The target is the nitrogen regulatory protein of Gammaproteobacteria.

Target sequence: MQLREVLTLDCTKSAVQCSSKKRALEIISEVAAQHTGQNATSLFQCMLSREKVGSTGIGNGIAIPHARMADNESAVAVLLQCEHPIDFDAIDNRPVDLLFALLVPEAQCKEHLQTLASMAERLKDKKVLKQLRSAHTDQELYNIMVVNEQDK

Starting minibinder sequence: GVEAEARVVDRLFRRALRFVAEAPPAAVEESALFLRLFIFRWQFLMIHRNQGDRDGMRRTVRIIRDFLRESAKTDPVARDLYRAFRAN

Co-folded model of the target and the binder:
């Protein structure tokens, strides 16, 4: 499953203003709900429950919030670039400014892991990270993540 | 050196990807949490490697080793990867 199959422009938000982990997860849930027609409160509770087991802040200002969705849903990714880094209890104790959320039906575990691996491959490139952090519009942010995926 | 350790971790990442592609769905699901967390720890290491940040690489290799050791207590894929890490 390629990233372009799960990430859309309307789920890609640049310069997001939020000041907390909880608010970031709320924004992600609202964006995903708007795109999928699912219940935002349900998505938020699933992601918060997962986050309470252990932070999804993986270091270097990056978090990967995620939740399992009902079987009748399509996988969806949400990309947030925060205007200011927020505390996320990340493994390196640094604040987070890039959030890559992934919401996947229970039955698509292999596809979820393949998509995560594709995102991780993309995000290991420091040029890509610099571009993402310098993006000024949703379209610019989206193009960096999706359009350039095929060039690597 | 730390560069050699980074190459070992990269081989473990590729081994994990092969497991995801080839194993039965139920087995992949059993290790899904471990696999998600490992993929992003690998990515963090590769970011430091691409930046030439040897101190960051060293710290992250230690984080990955400790993560593999702890995960191996409960996760069969983590156990396989930890064993492979120790052998190199």
């Amino acid at each position: 499953m390629q990233l372009r199959e799960v990430l859309t422009l309307d789920c890609t938000k640049s310069a997001v203003q939020c000041s907390s982990k909880k608010r970031a997860l709320e924004i992600i849930s609202e964006v995903a709900a708007q795109h999928t027609g699912q219940n935002a409160t349900s998505l938020f509770q699933c992601m918060l429950s997962r986050e309470k087991v252990g932070s999804t802040g993986i270091g270097n200002g990056i978090a990967i919030p995620h939740a399992r969705m009902a079987d009748n849903e399509s996988a969806v990714a949400v990309l947030l670039q925060c205007e200011h880094p927020i505390d996320f209890d990340a493994i390196d104790n640094r604040p987070v400014d890039l959030l890559f959320a992934l919401l996947v039906p229970e039955a698509q575990c292999k596809e979820h892991l393949q998509t995560l691996a594709s995102m991780a491959e993309r995000l290991k490139d420091k040029k890509v990270l610099k571009q993402l952090r310098s993006a000024h519009t949703d379209q610019e942010l989206y193009n960096i993540m999706v359009v350039n995926e095929q060039d690597k | 050196g730390v560069e050699a350790e980074a190459r070992v971790v990269d081989r473990l990442f590729r081994r994990a990807l092969r497991f995801v592609a080839e194993a039965p769905p139920a087995a992949v699901e059993e290790s899904a949490l471990f696999l998600r967390l490992f993929i992003f720890r690998w990515q963090f290491l590769m970011i430091h490697r691409n930046q030439g940040d040897r101190d960051g690489m060293r710290r992250t290799v230690r984080i990955i080793r400790d993560f593999l050791r702890e995960s191996a207590k409960t996760d069969p894929v983590a156990r396989d990867l930890y064993r492979a890490f120790r052998a190199n």

All structures and outcomes described here are computed, and none has been measured by experiment.

## Design 1: position 43

Changing glutamine 43 to leucine, in the binder's second helix, gives a large predicted gain. The glutamine lies against the target's Ala120 and Leu123 and hydrogen bonds to the Leu123 backbone. Leucine gives up that bond, keeps the packing and also reaches target Ile58 and Lys124. These surroundings are mostly nonpolar, so a hydrocarbon side chain probably suits them better than an amide, which is costly to take out of water. This design becomes the template, the best so far and the basis for the next change.

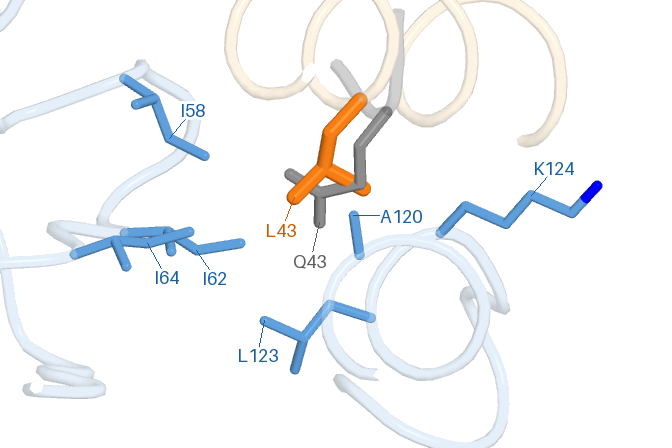
Glutamine 43 (old side chain, gray) to leucine (new, orange), with target Ile58, Ala120, Leu123 and Lys124 among the residues in blue. Here and below, any dashes link polar atoms that lie close in one sampled model; only those that persist from model to model count as bonds in the text.

## Design 2: position 35

Leucine 35 to glutamine, also in helix 2, leaves the prediction essentially unchanged. Both side chains rest on the target's Leu113. Glutamine's methylene groups may supply enough nonpolar surface for this contact. The template keeps Leu35.

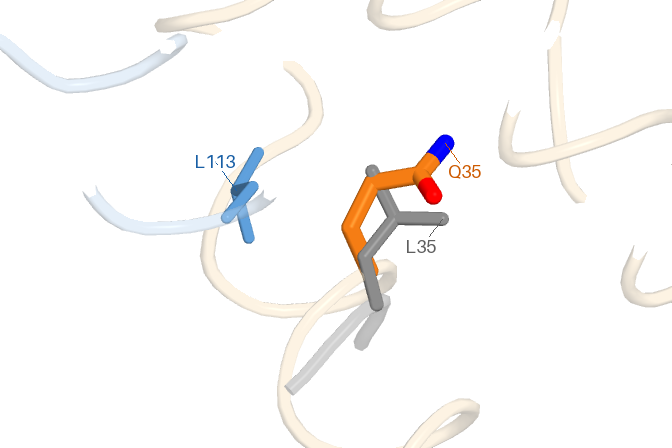
Leucine 35 to glutamine, beside target Leu113.

## Design 3: position 50

A predicted gain follows from changing asparagine 50 to serine, toward the end of helix 2. The asparagine hydrogen bonds to the backbone of target Lys124, while its own backbone bonds to target Lys126. The shorter serine offers its hydroxyl to the Lys126 backbone instead, perhaps a more comfortable geometry. Binder Phe13 also comes to lie against target Glu121, so the benefit may not be wholly local. Ser50 is carried forward.

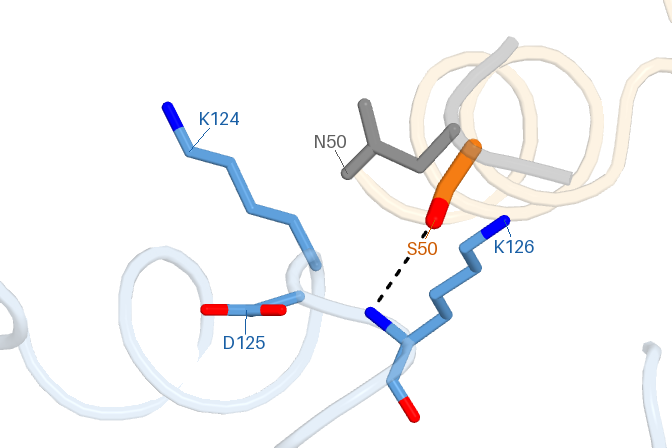
Asparagine 50 to serine, with target Lys124, Asp125 and Lys126.

## Design 4: position 43

Leucine 43 to histidine brings a large predicted loss. The complex cannot be modelled reliably, so the histidine's contacts are unknown. A rigid, polar ring is probably a poor substitute for leucine among the target's Ile58, Ala120 and Leu123, which agrees with leucine's advantage over glutamine. Leu43 stays.

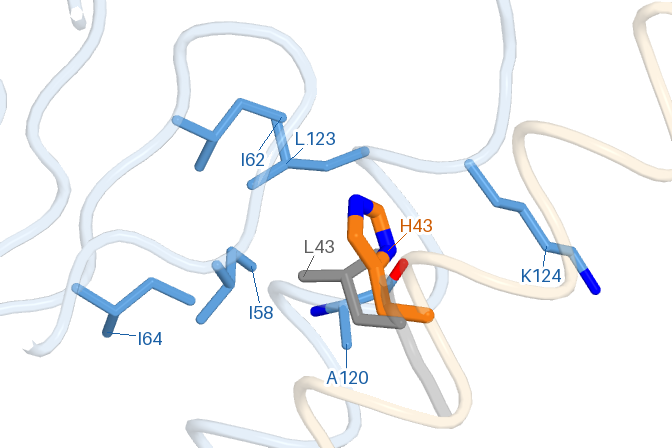
Leucine 43 to histidine, with target Ile58, Ala120, Leu123 and Lys124.

## Design 5: position 28

Changing valine 28 to phenylalanine, early in helix 2, produces a large predicted loss. Valine sits against the target's Lys110, whereas the variant has no trustworthy placement on the target. The ring may be too bulky for the space beside that lysine, though there is no dependable structure to check this against. Val28 is retained.

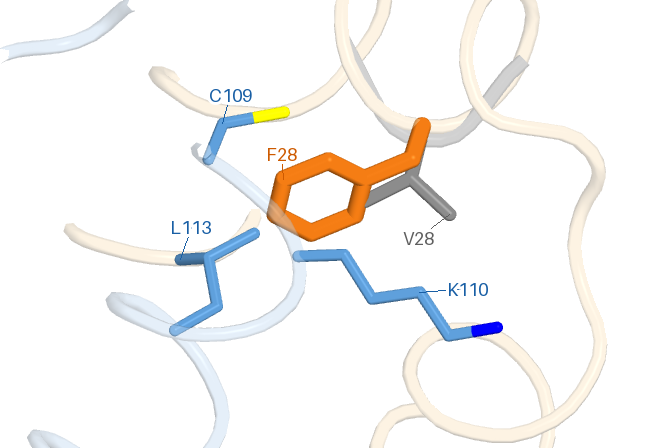
Valine 28 to phenylalanine, superimposed on the template's pose, with target Cys109, Lys110 and Leu113.

## Design 6: positions 20, 28 and 44

This design combines valine 20 to tryptophan, valine 28 to tryptophan and phenylalanine 44 to threonine, and the result is a large predicted loss. In the template, Val20 in helix 1 touches target Leu113, Val28 touches target Lys110, and Phe44 in helix 2 covers the target's loop residues Ile58, Gly59, Ile91 and Asp92.

How the variant would sit is uncertain. The tryptophans could crowd their sites and the threonine could leave the loops uncovered, but the blame cannot be assigned to any one change. None is kept.

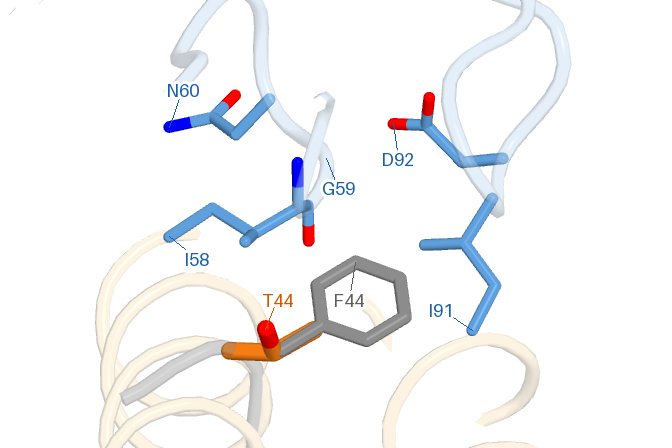
Phenylalanine 44 to threonine, superimposed on the template's pose, with target Ile58, Gly59, Ile91 and Asp92.

## Design 7: position 32

Alanine 32 to isoleucine, in helix 2, comes out as a predicted loss. Alanine only grazes the target's Cys109 and Leu113, while isoleucine presses against both. The added contact does not itself explain the result; possibly the gap is too narrow to take isoleucine without strain. Ala32 remains.

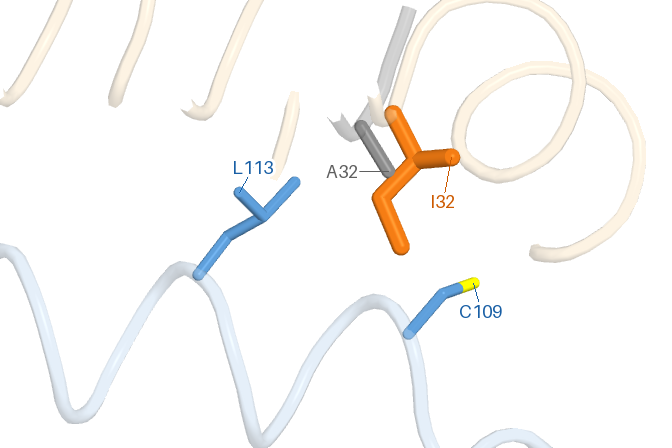
Alanine 32 to isoleucine, next to target Cys109 and Leu113.

## Design 8: position 21

With alanine 21 changed to glycine in helix 1, the prediction holds about level. The backbone hydrogen bond to target Lys110 disappears, leaving only marginal contact with that lysine and target Gln114. Elsewhere, binder Arg36 now lies against target His66 and near the like charge of target Arg50. These shifts seem either to be minor or to cancel, and the template keeps Ala21.

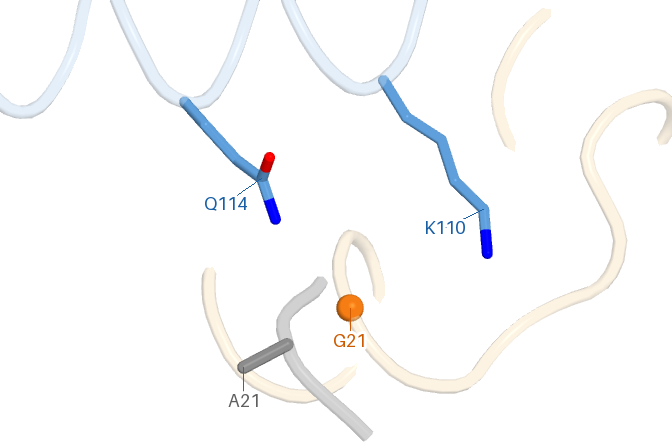
Alanine 21 to glycine, with target Lys110 and Gln114.

## Design 9: position 17

Leucine 17 to methionine, in helix 1, yields a predicted gain. Leucine contacts the target's Ala117, and methionine keeps that contact while extending to Gln114, one turn away on the same target helix. Its longer, unbranched chain probably follows the helical surface more easily. Met17 joins the template.

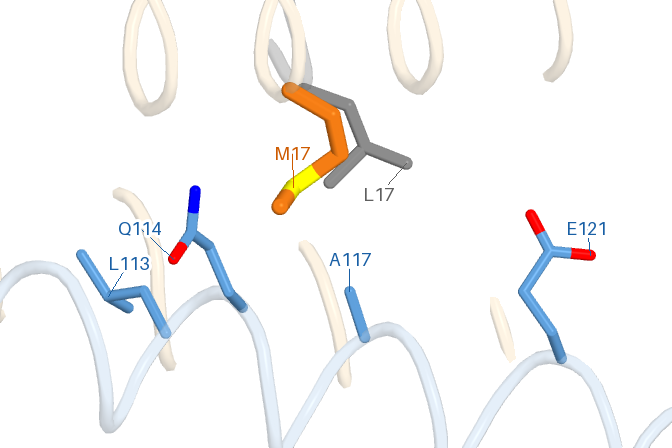
Leucine 17 to methionine, with target Leu113, Gln114, Ala117 and Glu121.

## Design 10: position 42

For tryptophan 42 to phenylalanine, in helix 2, the predicted loss is large. The indole spreads over the target's Ala120, Glu121 and Lys124, but the smaller ring scarcely reaches Ala120. Binder Ile39 also loses contact with target Ala117, binder Leu43 with target Lys124, and binder Ser50 with the backbone of target Lys126. Tryptophan's breadth therefore seems to help seat this whole stretch of helix. Trp42 stays.

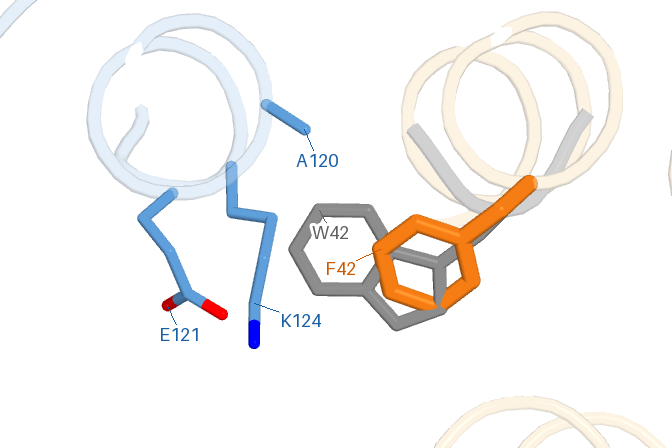
Tryptophan 42 to phenylalanine, facing target Ala120, Glu121 and Lys124.

## Design 11: position 28

Valine 28 to lysine results in a large predicted loss. No reliable arrangement of the complex emerges. The change puts a long, positively charged side chain where valine meets the target's Lys110, so repulsion and crowding are both plausible causes. The template is unchanged.

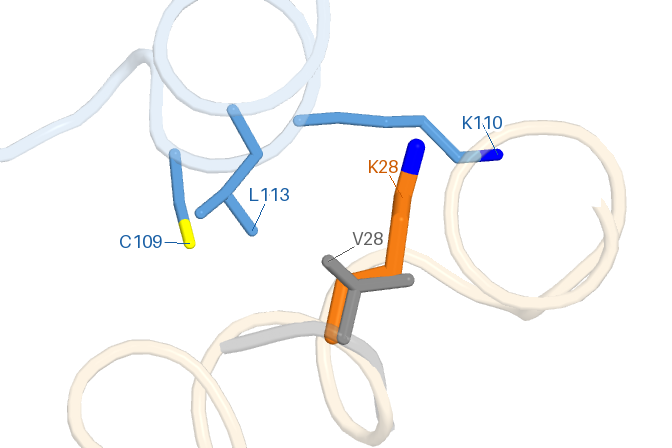
Valine 28 to lysine, superimposed on the template's pose, with target Cys109, Lys110 and Leu113.

## Design 12: position 28

Changing valine 28 to arginine also gives a large predicted loss. Arginine still lies against target Lys110, but the backbone of binder Ala23 loses its hydrogen bond to that lysine, and the distant binder Ser50 loses its bond to target Lys126. Charge may contribute, yet neutral phenylalanine fares badly too, so excess size is the simplest shared explanation. Val28 is kept.

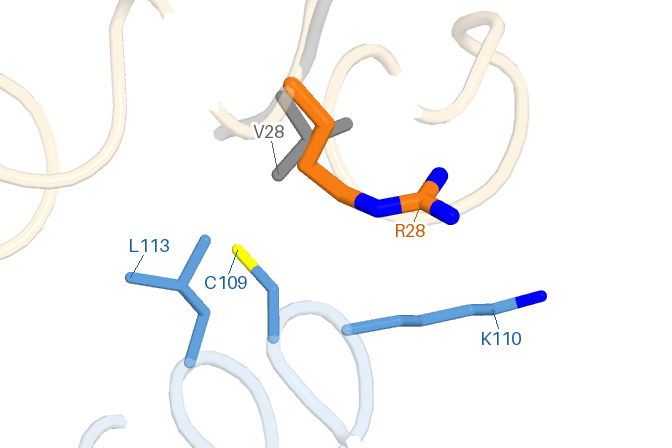
Valine 28 to arginine, with the old binder overlaid on the new pose beside target Cys109, Lys110 and Leu113.

## Design 13: position 50

Serine 50 to tryptophan leads to a large predicted loss. The serine's bond to the backbone of target Lys126 gives way to hydrogen bonds resembling those of the original asparagine, plus packing against target Lys124 and Lys126. Meanwhile binder Met17 loses touch with target Gln114. The local contacts do not account for so large a loss, although the bulky ring may shift the binder's seating. Ser50 remains.

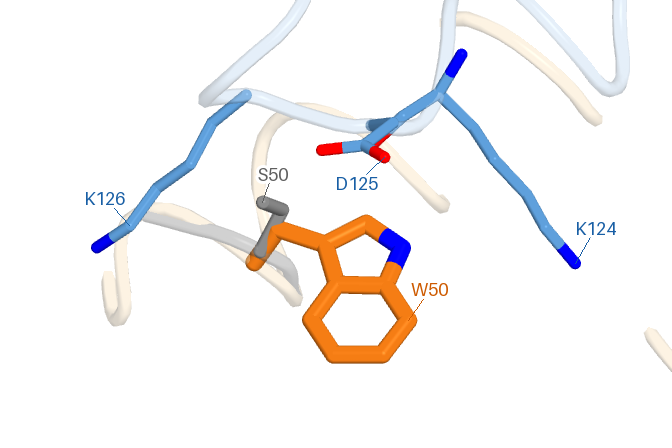
Serine 50 to tryptophan, beside target Lys124, Asp125 and Lys126.

## Design 14: position 36

Arginine 36 to glutamate, a charge reversal in helix 2, produces a large predicted gain. In the template, arginine lies against the target's Leu113 and Leu116. Glutamate instead forms a salt bridge with target Arg50 and both touches and hydrogen bonds to target His66. Binder Val20 also picks up contact with target Lys110. An acid probably suits this basic patch far better than another positive charge does. Glu36 enters the template.

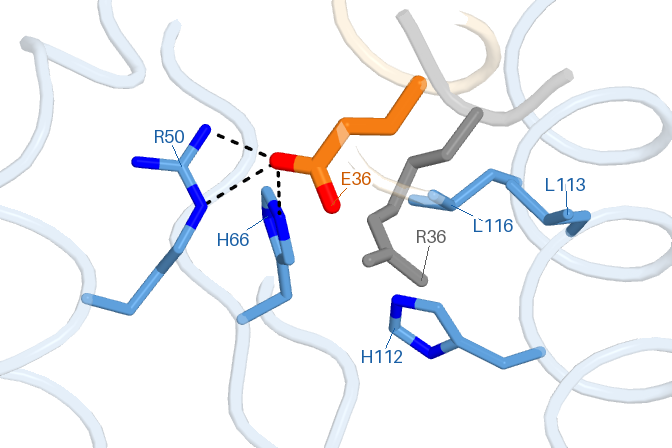
Arginine 36 to glutamate, with target Arg50, His66, His112, Leu113 and Leu116.

## Design 15: positions 37, 40 and 44

Leucine 37 to aspartate, phenylalanine 40 to glycine and phenylalanine 44 to leucine, all in helix 2, together give a predicted gain. Asp37 makes a salt bridge with target Arg50, which the leucine only brushes. Gly40 surrenders the ring's packing against target Thr56, Ile58, Ile64 and His66, retaining just a faint contact with Ile58. Leu44 rests on target Ile58 and Gly59, whereas phenylalanine covers Gly59, Ile91 and Asp92. Binder Gln51 also parts from target Lys126.

The salt bridge may outweigh the lost packing, or smaller side chains may let the helix settle more easily. No change is tested alone, so the credit belongs to the set, and all three are carried forward.

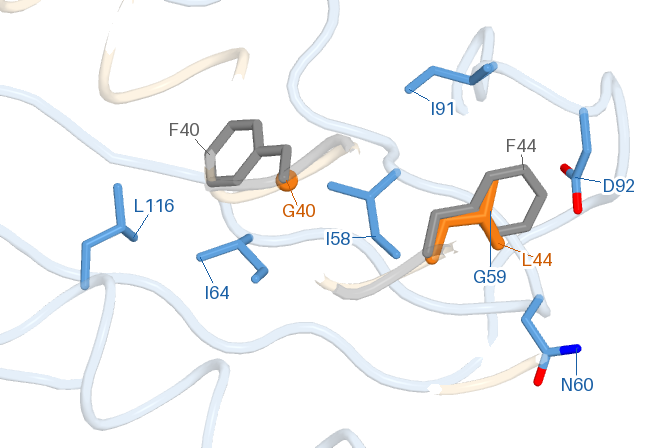
Phenylalanine 44 to leucine and phenylalanine 40 to glycine, with target Ile58, Gly59, Ile64, Ile91 and Asp92.

## Design 16: position 23

Alanine 23 to leucine, in the loop between the first two helices, makes no appreciable difference to the prediction. Both residues hydrogen bond to target Lys110 through their backbone, which is probably why the side chain matters little. Ala23 stays.

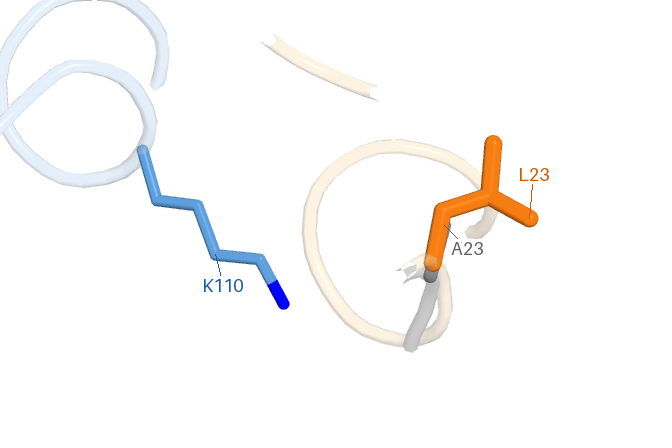
Alanine 23 to leucine, near target Lys110.

## Design 17: position 32

The prediction is about the same when alanine 32 is changed to valine. Valine firms up alanine's glancing contact with target Leu113, and binder Val28 gains contact with target Cys109. Taken with the isoleucine result, this suggests room for a little extra bulk but no reward for it. The template retains Ala32.

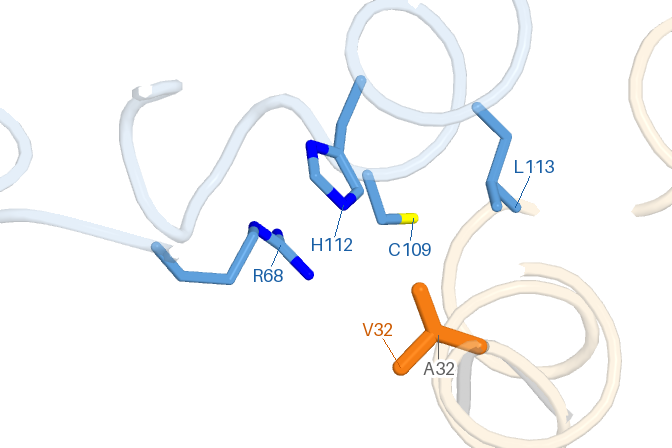
Alanine 32 to valine, with target Arg68, Cys109, His112 and Leu113.

## Design 18: position 22

Glutamate 22 to glutamine, at the end of helix 1, is predicted to be neutral. Neither residue does more than skim the target's Lys110, so removing the charge breaks no modelled salt bridge with the target. Glu22 is kept.

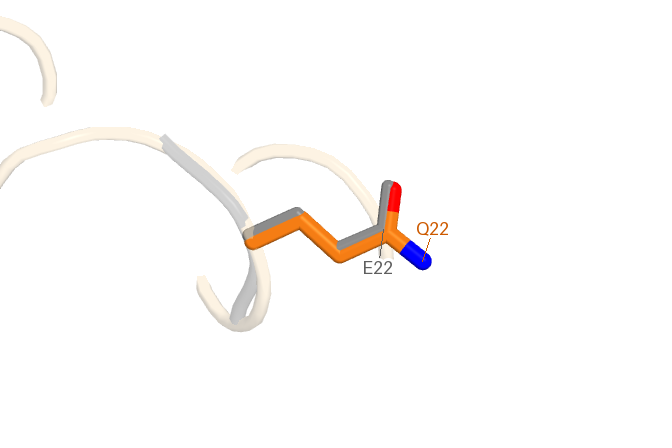
Glutamate 22 to glutamine, with no target residue near enough to be drawn.

## Design 19: position 36

Changing glutamate 36 to glycine leaves the prediction roughly where it is. Glutamate pairs with target Arg50, hydrogen bonds to target His66 and His112, and lies against both histidines and target Leu116. Glycine makes only faint contacts, so the interface alone would suggest a loss. Much of the earlier gain here may come from removing arginine, or binder Asp37 may now satisfy Arg50 well enough by itself. Glu36 stays in the template.

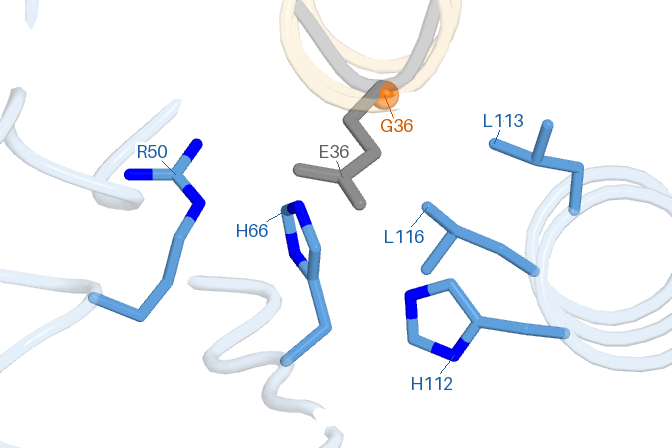
Glutamate 36 to glycine, with target Arg50, His66, His112, Leu113 and Leu116.

## The best design and what the target favors

Design 15 ranks best overall, with a large predicted gain over the start and a confidently modelled interface. It differs from the starting binder in carrying Met17, Glu36, Asp37, Gly40, Leu43, Leu44 and Ser50.

Its sequence: GVEAEARVVDRLFRRAMRFVAEAPPAAVEESALFLEDFIGRWLLLMIHRSQGDRDGMRRTVRIIRDFLRESAKTDPVARDLYRAFRAN

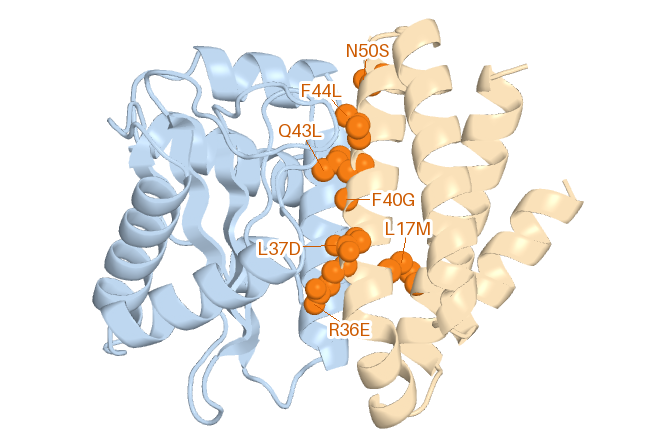
The whole final complex, with the target in pale blue, the binder in pale orange and the side chains that differ from the start as orange spheres.

The predictions favor a binder whose second helix carries most of the interface, centred on a broad aromatic residue and an aliphatic neighbour. Binder Trp42 covers target Ala120, Glu121 and Lys124, and binder Leu43 occupies the nonpolar site by target Ile58 and Leu123. A smaller ring at 42 or a polar side chain at 43 is strongly disfavored. From helix 1, a flexible methionine at 17 adds reach to target Gln114.

Toward the two ends of helix 2, compact side chains are preferred: valine at 28 against target Lys110, and serine at 50 bonding to the backbone of target Lys126. Binder position 32 takes alanine or valine. Greater bulk at these three positions brings predicted losses even where it adds contacts, while positions 21, 22, 23 and 35 tolerate the changes tried.

Facing the target's Arg50 and His66, the predictions favor keeping arginine out of binder position 36. Glutamate suits it, and glycine does about as well in the best design. Aspartate at 37 and smaller residues at 40 and 44 are favored as a group, with their separate contributions to predicted binding unresolved.